# Reading mutations at a minibinder interface

The starting design was an 80-residue helical minibinder, modelled against a protein containing a proteasome activator complex subunit 4 C-terminal domain. Every structure and outcome here was computed, and none came from measurement.

Target sequence: MEELPIFFLSDLVKRHAGVLGLSACILSSPYDVPTWMPQLLMDLSAHLNDPQPIEMTVKKTLSNFRRTHHDNWQQHKQQFTDDQLLVLTDLLVSPCYYA

Starting binder: NEEFKEEKEEVKKLFEKEGLTEFIPPDFELLLDFAFEFIKPLVEKLGLSEEQLRKIIRVFIRLVAEEYKELLEEEEEEEQ

Structure prediction before any mutation:
């Protein structure tokens, strides 16, 4: 009796729902960086190596964040710590490639 | 969960209003249950307004629809 896949799929759906929630919060403020956003971006980035479809959700969210925050990035980056900027800058350069 | 019943109905109506009903994924009810379990406590912790919550829900709907639409498009390309 092989019933473990059903339970495993439910856990994956729950994790994906949480990642979608993070993404929705981040992308709801496309032209500013509220005080809560840097930590949510760090939380989102922790899921970058999750299985599909979660990995794609993370990549698309980071790409959209980059697109909407590009024009005023020098002002926006002041809301982040140096450690957060290090993580974020590395991730935002990477989403342009498939591999 | 009866706590999110009104929110889930509003989400379904938004799919219809946005013309996205064909992009509602299977297991959408389960996805919504988990998403609201996550989003509502987060919104309360961050002190976000009801207006901000509505923005988040609209963004969530578009993310879900877009990801499912892309999945359907990938399946179509593999067939032909």
């Amino acid at each position: 009796m092989e019933e473990l896949p059903i339970f495993f799929l439910s856990d994956l759906v729950k994790r994906h729902a949480g990642v979608l929630g993070l993404s929705a919060c981040i992308l709801s403020s496309p032209y500013d960086v509220p005080t809560w956003m840097p930590q949510l971006l760090m939380d989102l980035s922790a899921h970058l190596n999750d299985p599909q479809p979660i990995e794609m959700t993370v990549k698309k969210t980071l790409s959209n964040f980059r697109r909407t925050h590009h024009d005023n990035w020098q002002q926006h980056k002041q809301q982040f710590t140096d450690d957060q900027l290090l993580v974020l800058t590395d991730l935002l350069v990477s989403p342009c490639y498939y591999a | 969960n009866e706590e999110f019943k009104e929110e889930k109905e509003e989400v379904k109506k938004l799919f219809e209003k946005e013309g996205l009903t064909e992009f509602i994924p299977p297991d959408f009810e389960l996805l919504l249950d988990f998403a609201f379990e996550f989003i509502k406590p987060l919104v309360e912790k961050l002190g976000l307004s009801e207006e901000q919550l509505r923005k988040i829900i609209r963004v969530f709907i578009r993310l879900v629809a877009e990801e499912y639409k892309e999945l359907l498009e990938e399946e179509e390309e593999e067939e032909q």

The binder's second and third helices lay along a target helix. From helix 2, L30, L31, F34, F38 and I39 covered the stretch from target V13 to L22. Binder L42 met target L40, while binder L46 and loop residue L48 leaned on target W36. From helix 3, I56, V59, F60 and L63 surrounded target A24. Further along, binder E67 hydrogen-bonded to target H16 and T57, and binder E70 formed a salt bridge with target K60.

Each candidate was compared with the baseline, the best design up to that point. Residues belong to the binder unless labelled as the target's.

## Helix 3 around target A24

The first candidate, L48->V with L63->A, was predicted to bind much more weakly. Valine in the loop still reached target W36, but alanine gave up the leucine's packing against target S23 and A24 and only grazed target L20. The lost nonpolar coverage is a plausible cause, although the mutations were not tested separately.

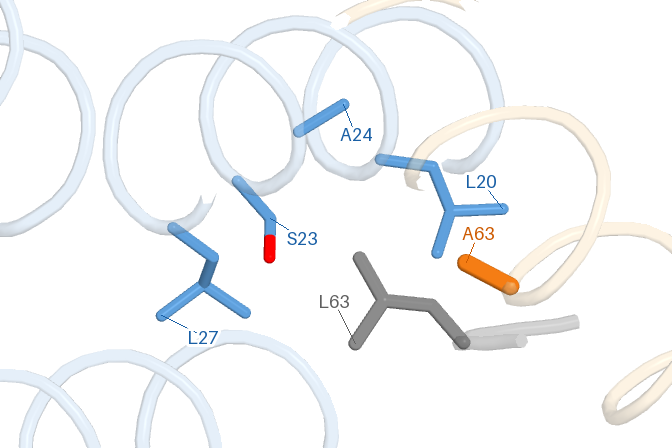
L63->A beside target L20, S23, A24 and L27, with the old side chain gray, the new one orange and target residues blue. Dashes in these pictures mark polar contacts in a single prediction; the text goes by what most predictions agree on, which may be fewer bonds.

Pairing V59->F with L63->N was also expected to reduce affinity sharply. Phenylalanine kept target A24 and L27 but lost target S28, asparagine made only glancing contacts, and F60 came away from target A24. A bulky ring and a polar amide may fit this patch less well than the original aliphatic pair.

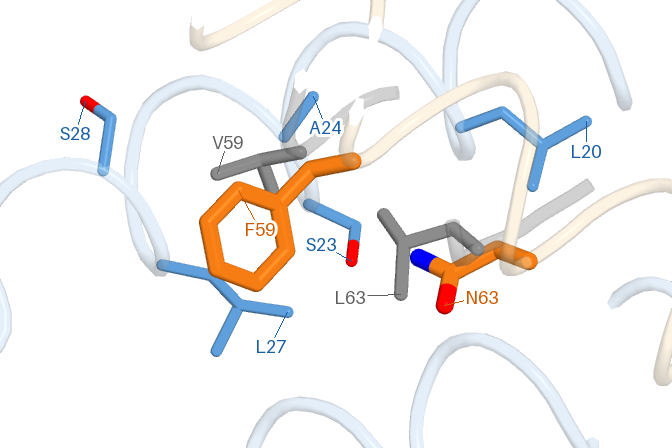
V59->F and L63->N with target L20, S23, A24, L27 and S28.

## Along the face of helix 2

With L42->V and K55->R, the design was predicted to bind worse. Arginine on helix 3 gained a hydrogen bond to the backbone of target S28, but the shorter valine no longer reached target L40, and F60 lost target A24. The new bond apparently did not make up for the missing packing.

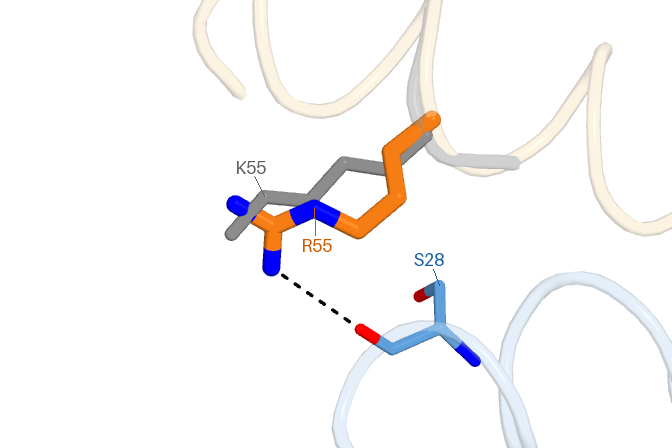
K55->R next to target S28.

A large drop in predicted affinity followed F34->Q and F38->S. The first ring had covered target V13 and K14, and the second target G18, G21 and L22, whereas their polar replacements merely brushed the surface. E67 also lost its bond to target H16. Glycines leave a shallow patch on a helix, which probably favors a nonpolar covering here.

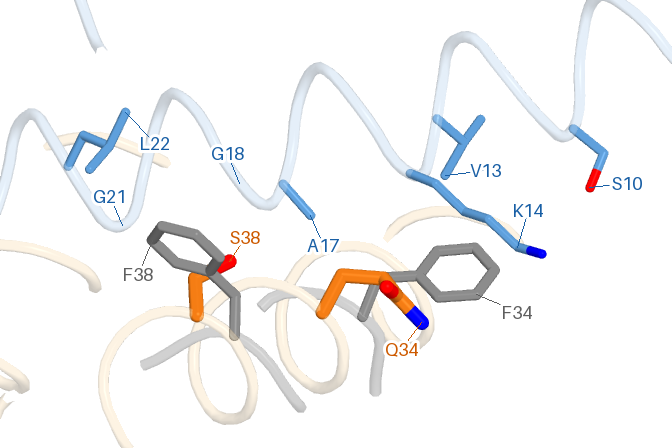
F34->Q and F38->S opposite target V13, K14, A17, G18, G21 and L22.

The candidate carrying A35->L and L42->I was predicted to bind more weakly. Leucine at 35 added size without firm contact, isoleucine at 42 only skimmed target L40, and I39 moved from target G21 to target C25. Both replacements for L42 branched close to the backbone, suggesting that leucine's shape helped it reach its partner.

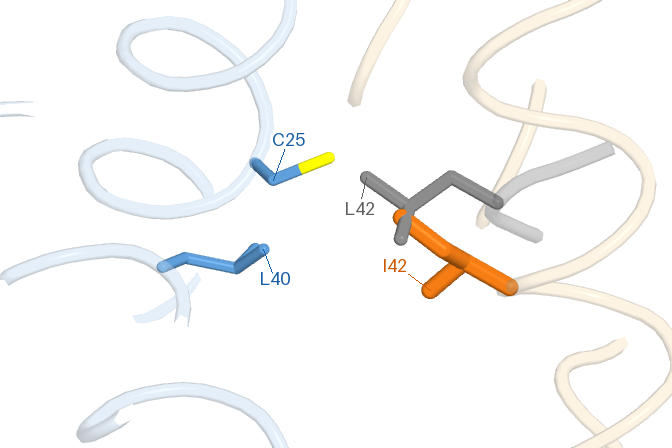
L42->I near target C25 and L40.

A35->F combined with F38->L left predicted affinity about the same, so neither was kept. Both new side chains rested on target G21, but position 38 released target G18 and L22, L42 lost target L40, and F60 lost target A24. The added ring may have offset these losses, or position 38 may not have needed a ring.

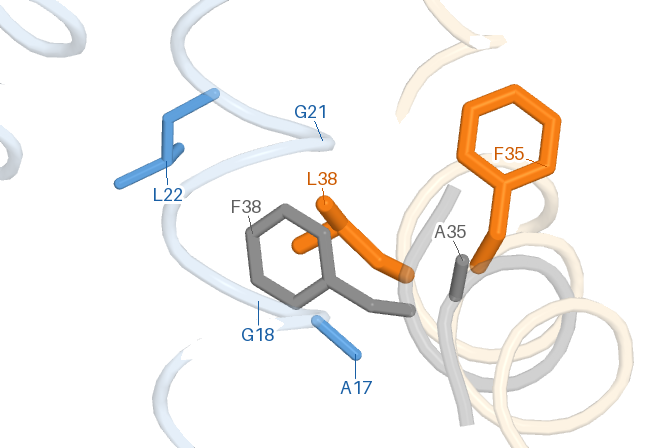
A35->F and F38->L with target A17, G18, G21 and L22.

## The polar end of helix 3

Together, A35->I and E70->N were expected to reduce affinity greatly. Neither new residue held a lasting contact, and the salt bridge to target K60 disappeared, as neutral asparagine cannot supply glutamate's charge. The binder also shifted, with F34 leaving target V13 and K14 and F38 leaving target L22. Either the missing charge or the added bulk at 35 could have prompted the move.

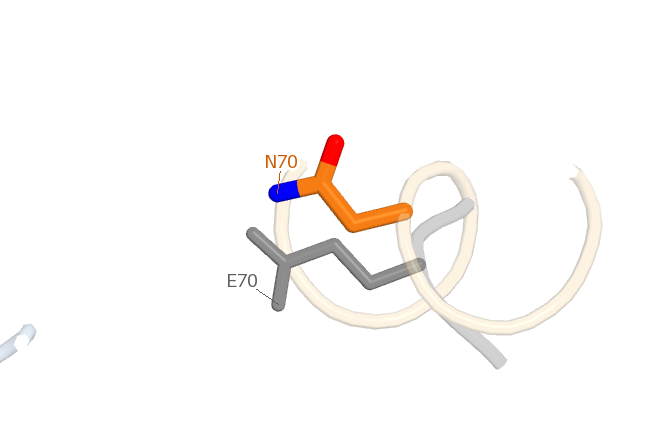
E70->N, with the old binder overlaid on the new pose and no target residue near enough to draw.

L48->I with E67->K gave a candidate predicted to bind far worse. Isoleucine stayed against target W36. Lysine lay against target H16 but lacked glutamate's hydrogen bonds to target H16 and T57, and packing loosened at F34, I39 and V59, although Q52 gained a bond to target S29. Position 67 seemed to need a hydrogen-bond acceptor, a role that charged lysine cannot fill.

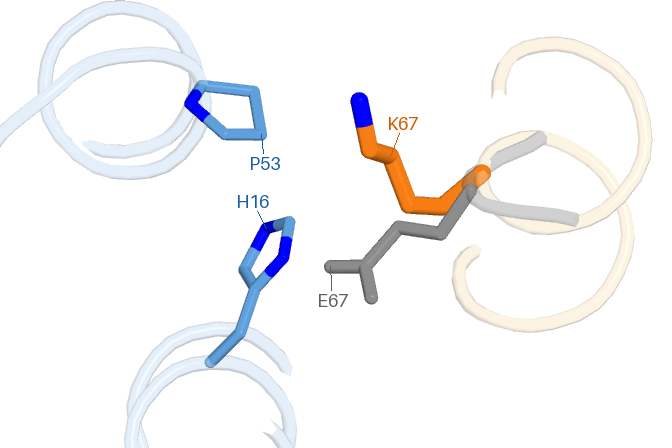
E67->K near target H16 and P53, with the old binder overlaid on the new pose.

## Around target S28 and W36

The combination of L48->M and Q52->R was predicted to bind more tightly and became the baseline. Flexible methionine preserved the loop's contact with target W36. Q52, on helix 3, had lacked a consistent partner, but arginine hydrogen-bonded to both the backbone and side chain of target S28 and also lay against target W36. Its length and flat, bond-donating tip suit such a mixed polar and aromatic site, though methionine may have shared in the gain.

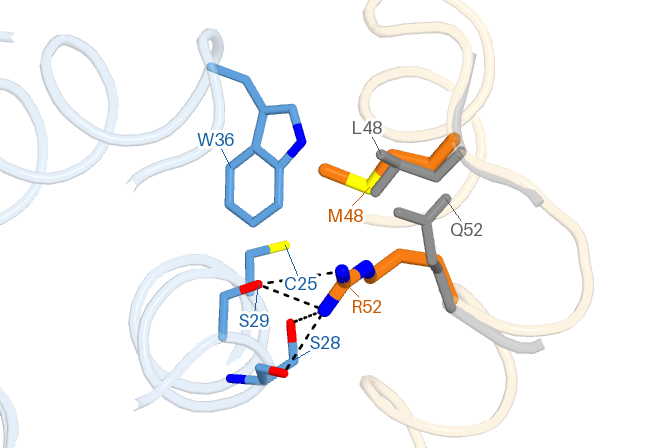
Q52->R and L48->M with target C25, S28, S29 and W36.

Adding F34->Y and V59->I made little difference to predicted binding, and the baseline stood. Tyrosine kept the ring's packing on target V13 and K14 and hydrogen-bonded to target S10, while isoleucine added contact with target L27. Extra contacts need not help, perhaps because a surface hydrogen bond largely replaces one with water.

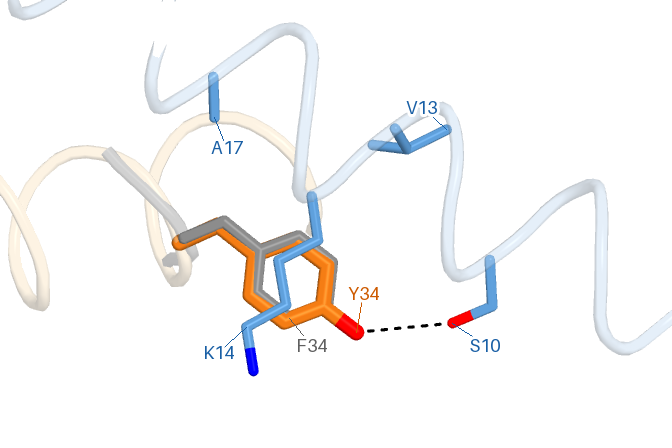
F34->Y beside target S10, V13, K14 and A17.

R52->D and V59->A were expected to reduce affinity. The short, acidic aspartate lost arginine's bonds to target S28 and scarcely reached target W36. Alanine still met target A24 but exchanged target S28 for target L27, and K55 lost a bond to the backbone of target S28. This fitted a useful role for R52 without isolating it.

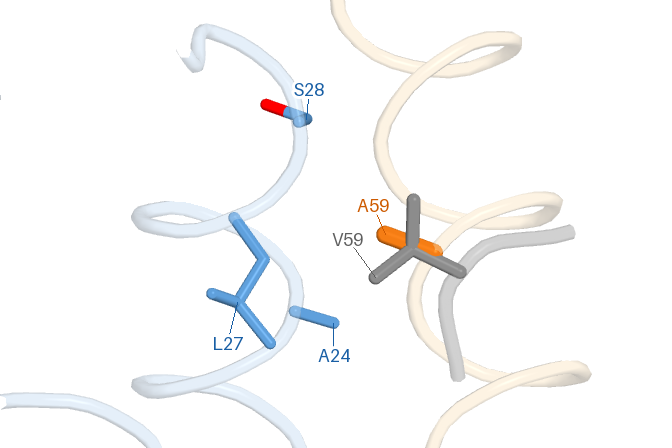
V59->A facing target A24, L27 and S28.

With D27->Y and V59->L, the design was predicted to bind much more weakly. Leucine covered target A24, L27 and S28, while the tyrosine, in a loop, packed against target V13 and hydrogen-bonded to target H16. Meanwhile, L30 lost target V13 and E67 lost its bond to target H16. The tyrosine may have displaced existing partners instead of adding to them.

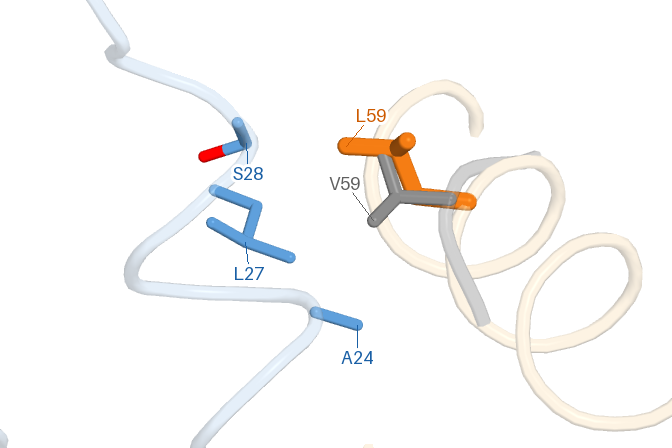
V59->L among target A24, L27 and S28.

## Helix 2 and the edges of the interface

F38->V together with L46->Y was expected to enhance affinity, and both joined M48 and R52 in the baseline. Valine retained only target G18 from the old ring's footprint, while F60 gained target G21. Tyrosine took over leucine's contact with target W36, where pairing aromatic rings may be favorable. However, L30 and F34 lost target V13 and L31 lost target L20, so the contacts did not fully explain the gain.

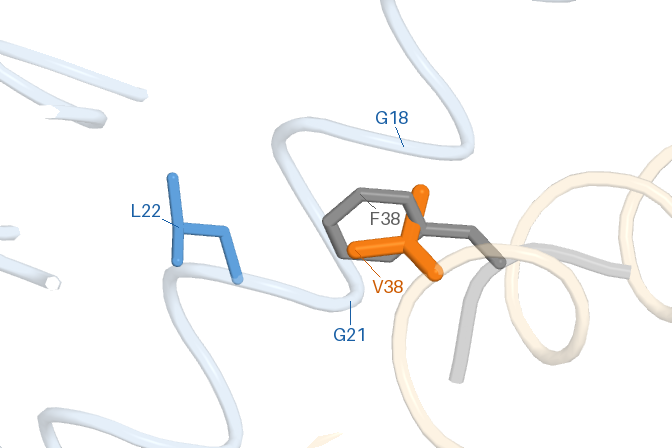
F38->V over target G18, G21 and L22.

The candidate with D27->Y and L30->Q was predicted to bind worse. Neither position engaged the target consistently before or after the change. Elsewhere, V38 gained target L22 and F60 lost target G21. The contacts offered no clear explanation.

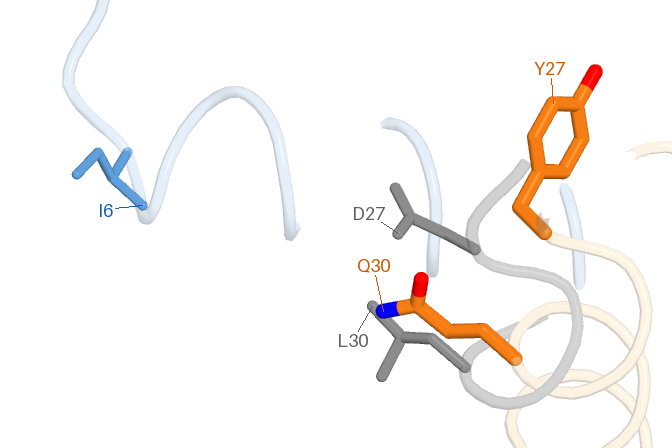
D27->Y and L30->Q with target I6.

Weaker binding was predicted for K55->R with E67->Q. Arginine, like the lysine before it, only grazed target S28, though R52 gained a bond to target S29. Glutamine kept the hydrogen bond to target H16 but lost both bonding and packing with target T57. Alongside the lysine result, this suggested that a carboxylate bridged those partners best.

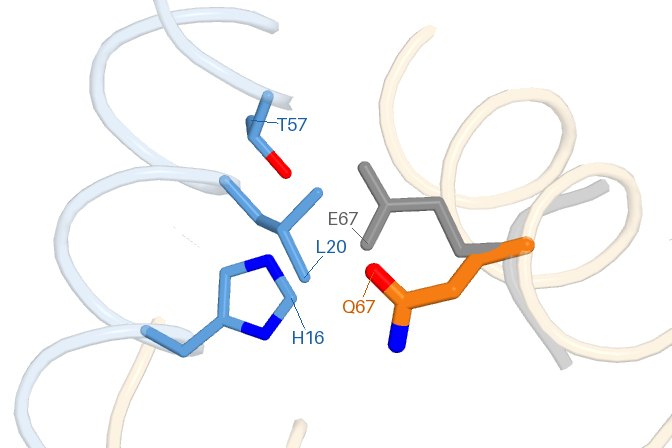
E67->Q beside target H16, L20 and T57.

D27->Y paired with F34->Y was expected to reduce affinity. Y27 spread over target L9, L12, V13, H16 and P53 and hydrogen-bonded to that histidine. Y34 bonded to target S10 and added packing on target V13 and A17. These richer contacts did not account for the decline, but every candidate containing Y27 had fared worse, hinting at a cost to replacing the loop's aspartate.

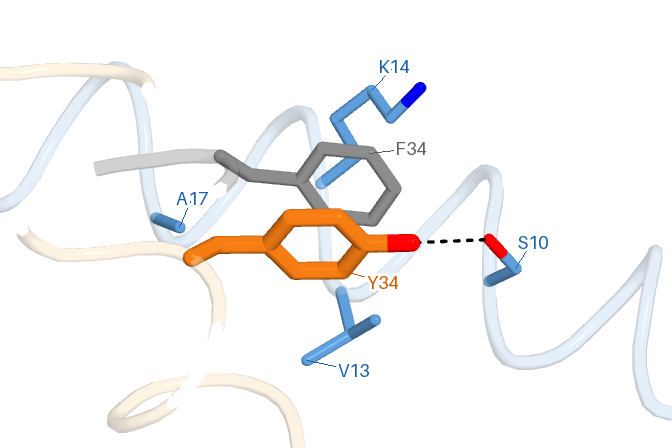
F34->Y with target S10, V13, K14 and A17.

## The interface as a whole

The best design carried F38->V, L46->Y, L48->M and Q52->R. It was predicted to bind much more tightly than the start, and its interface was modelled with confidence.

Final binder: NEEFKEEKEEVKKLFEKEGLTEFIPPDFELLLDFAFEVIKPLVEKYGMSEERLRKIIRVFIRLVAEEYKELLEEEEEEEQ

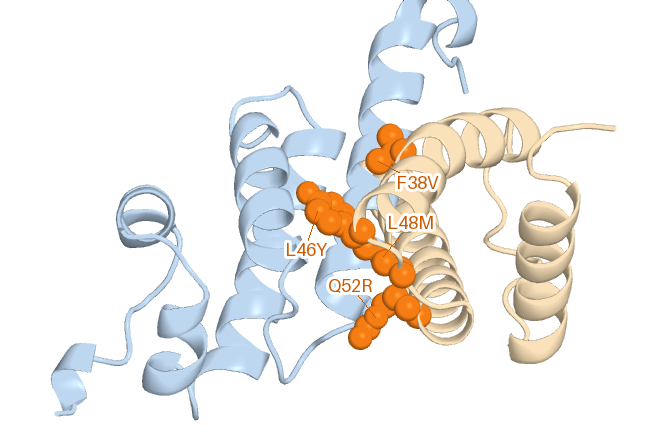
The final complex, with the target pale blue, the binder pale orange and side chains that differ from the start as orange spheres.

Because mutations came in pairs, preferences at single positions remain inferences. The predictions favored a nonpolar center, with L42 reaching target L40 and with I56, V59, F60 and L63 enclosing target A24. On helix 2, they favored a ring at 34 against target K14 and a nonpolar residue at 38, where valine was enough. Around target W36, they favored aromatic Y46, flexible M48 and a long hydrogen-bond donor, R52, that also engaged target S28. At the polar end, they favored glutamates at 67 and 70, facing target H16, T57 and K60.

The predictions argued against shrinking L63 or making it polar, putting valine or isoleucine at 42, making both 34 and 38 polar, placing aspartate at 52, or removing either glutamate's charge. They also disfavored tyrosine at 27, even when it added contacts.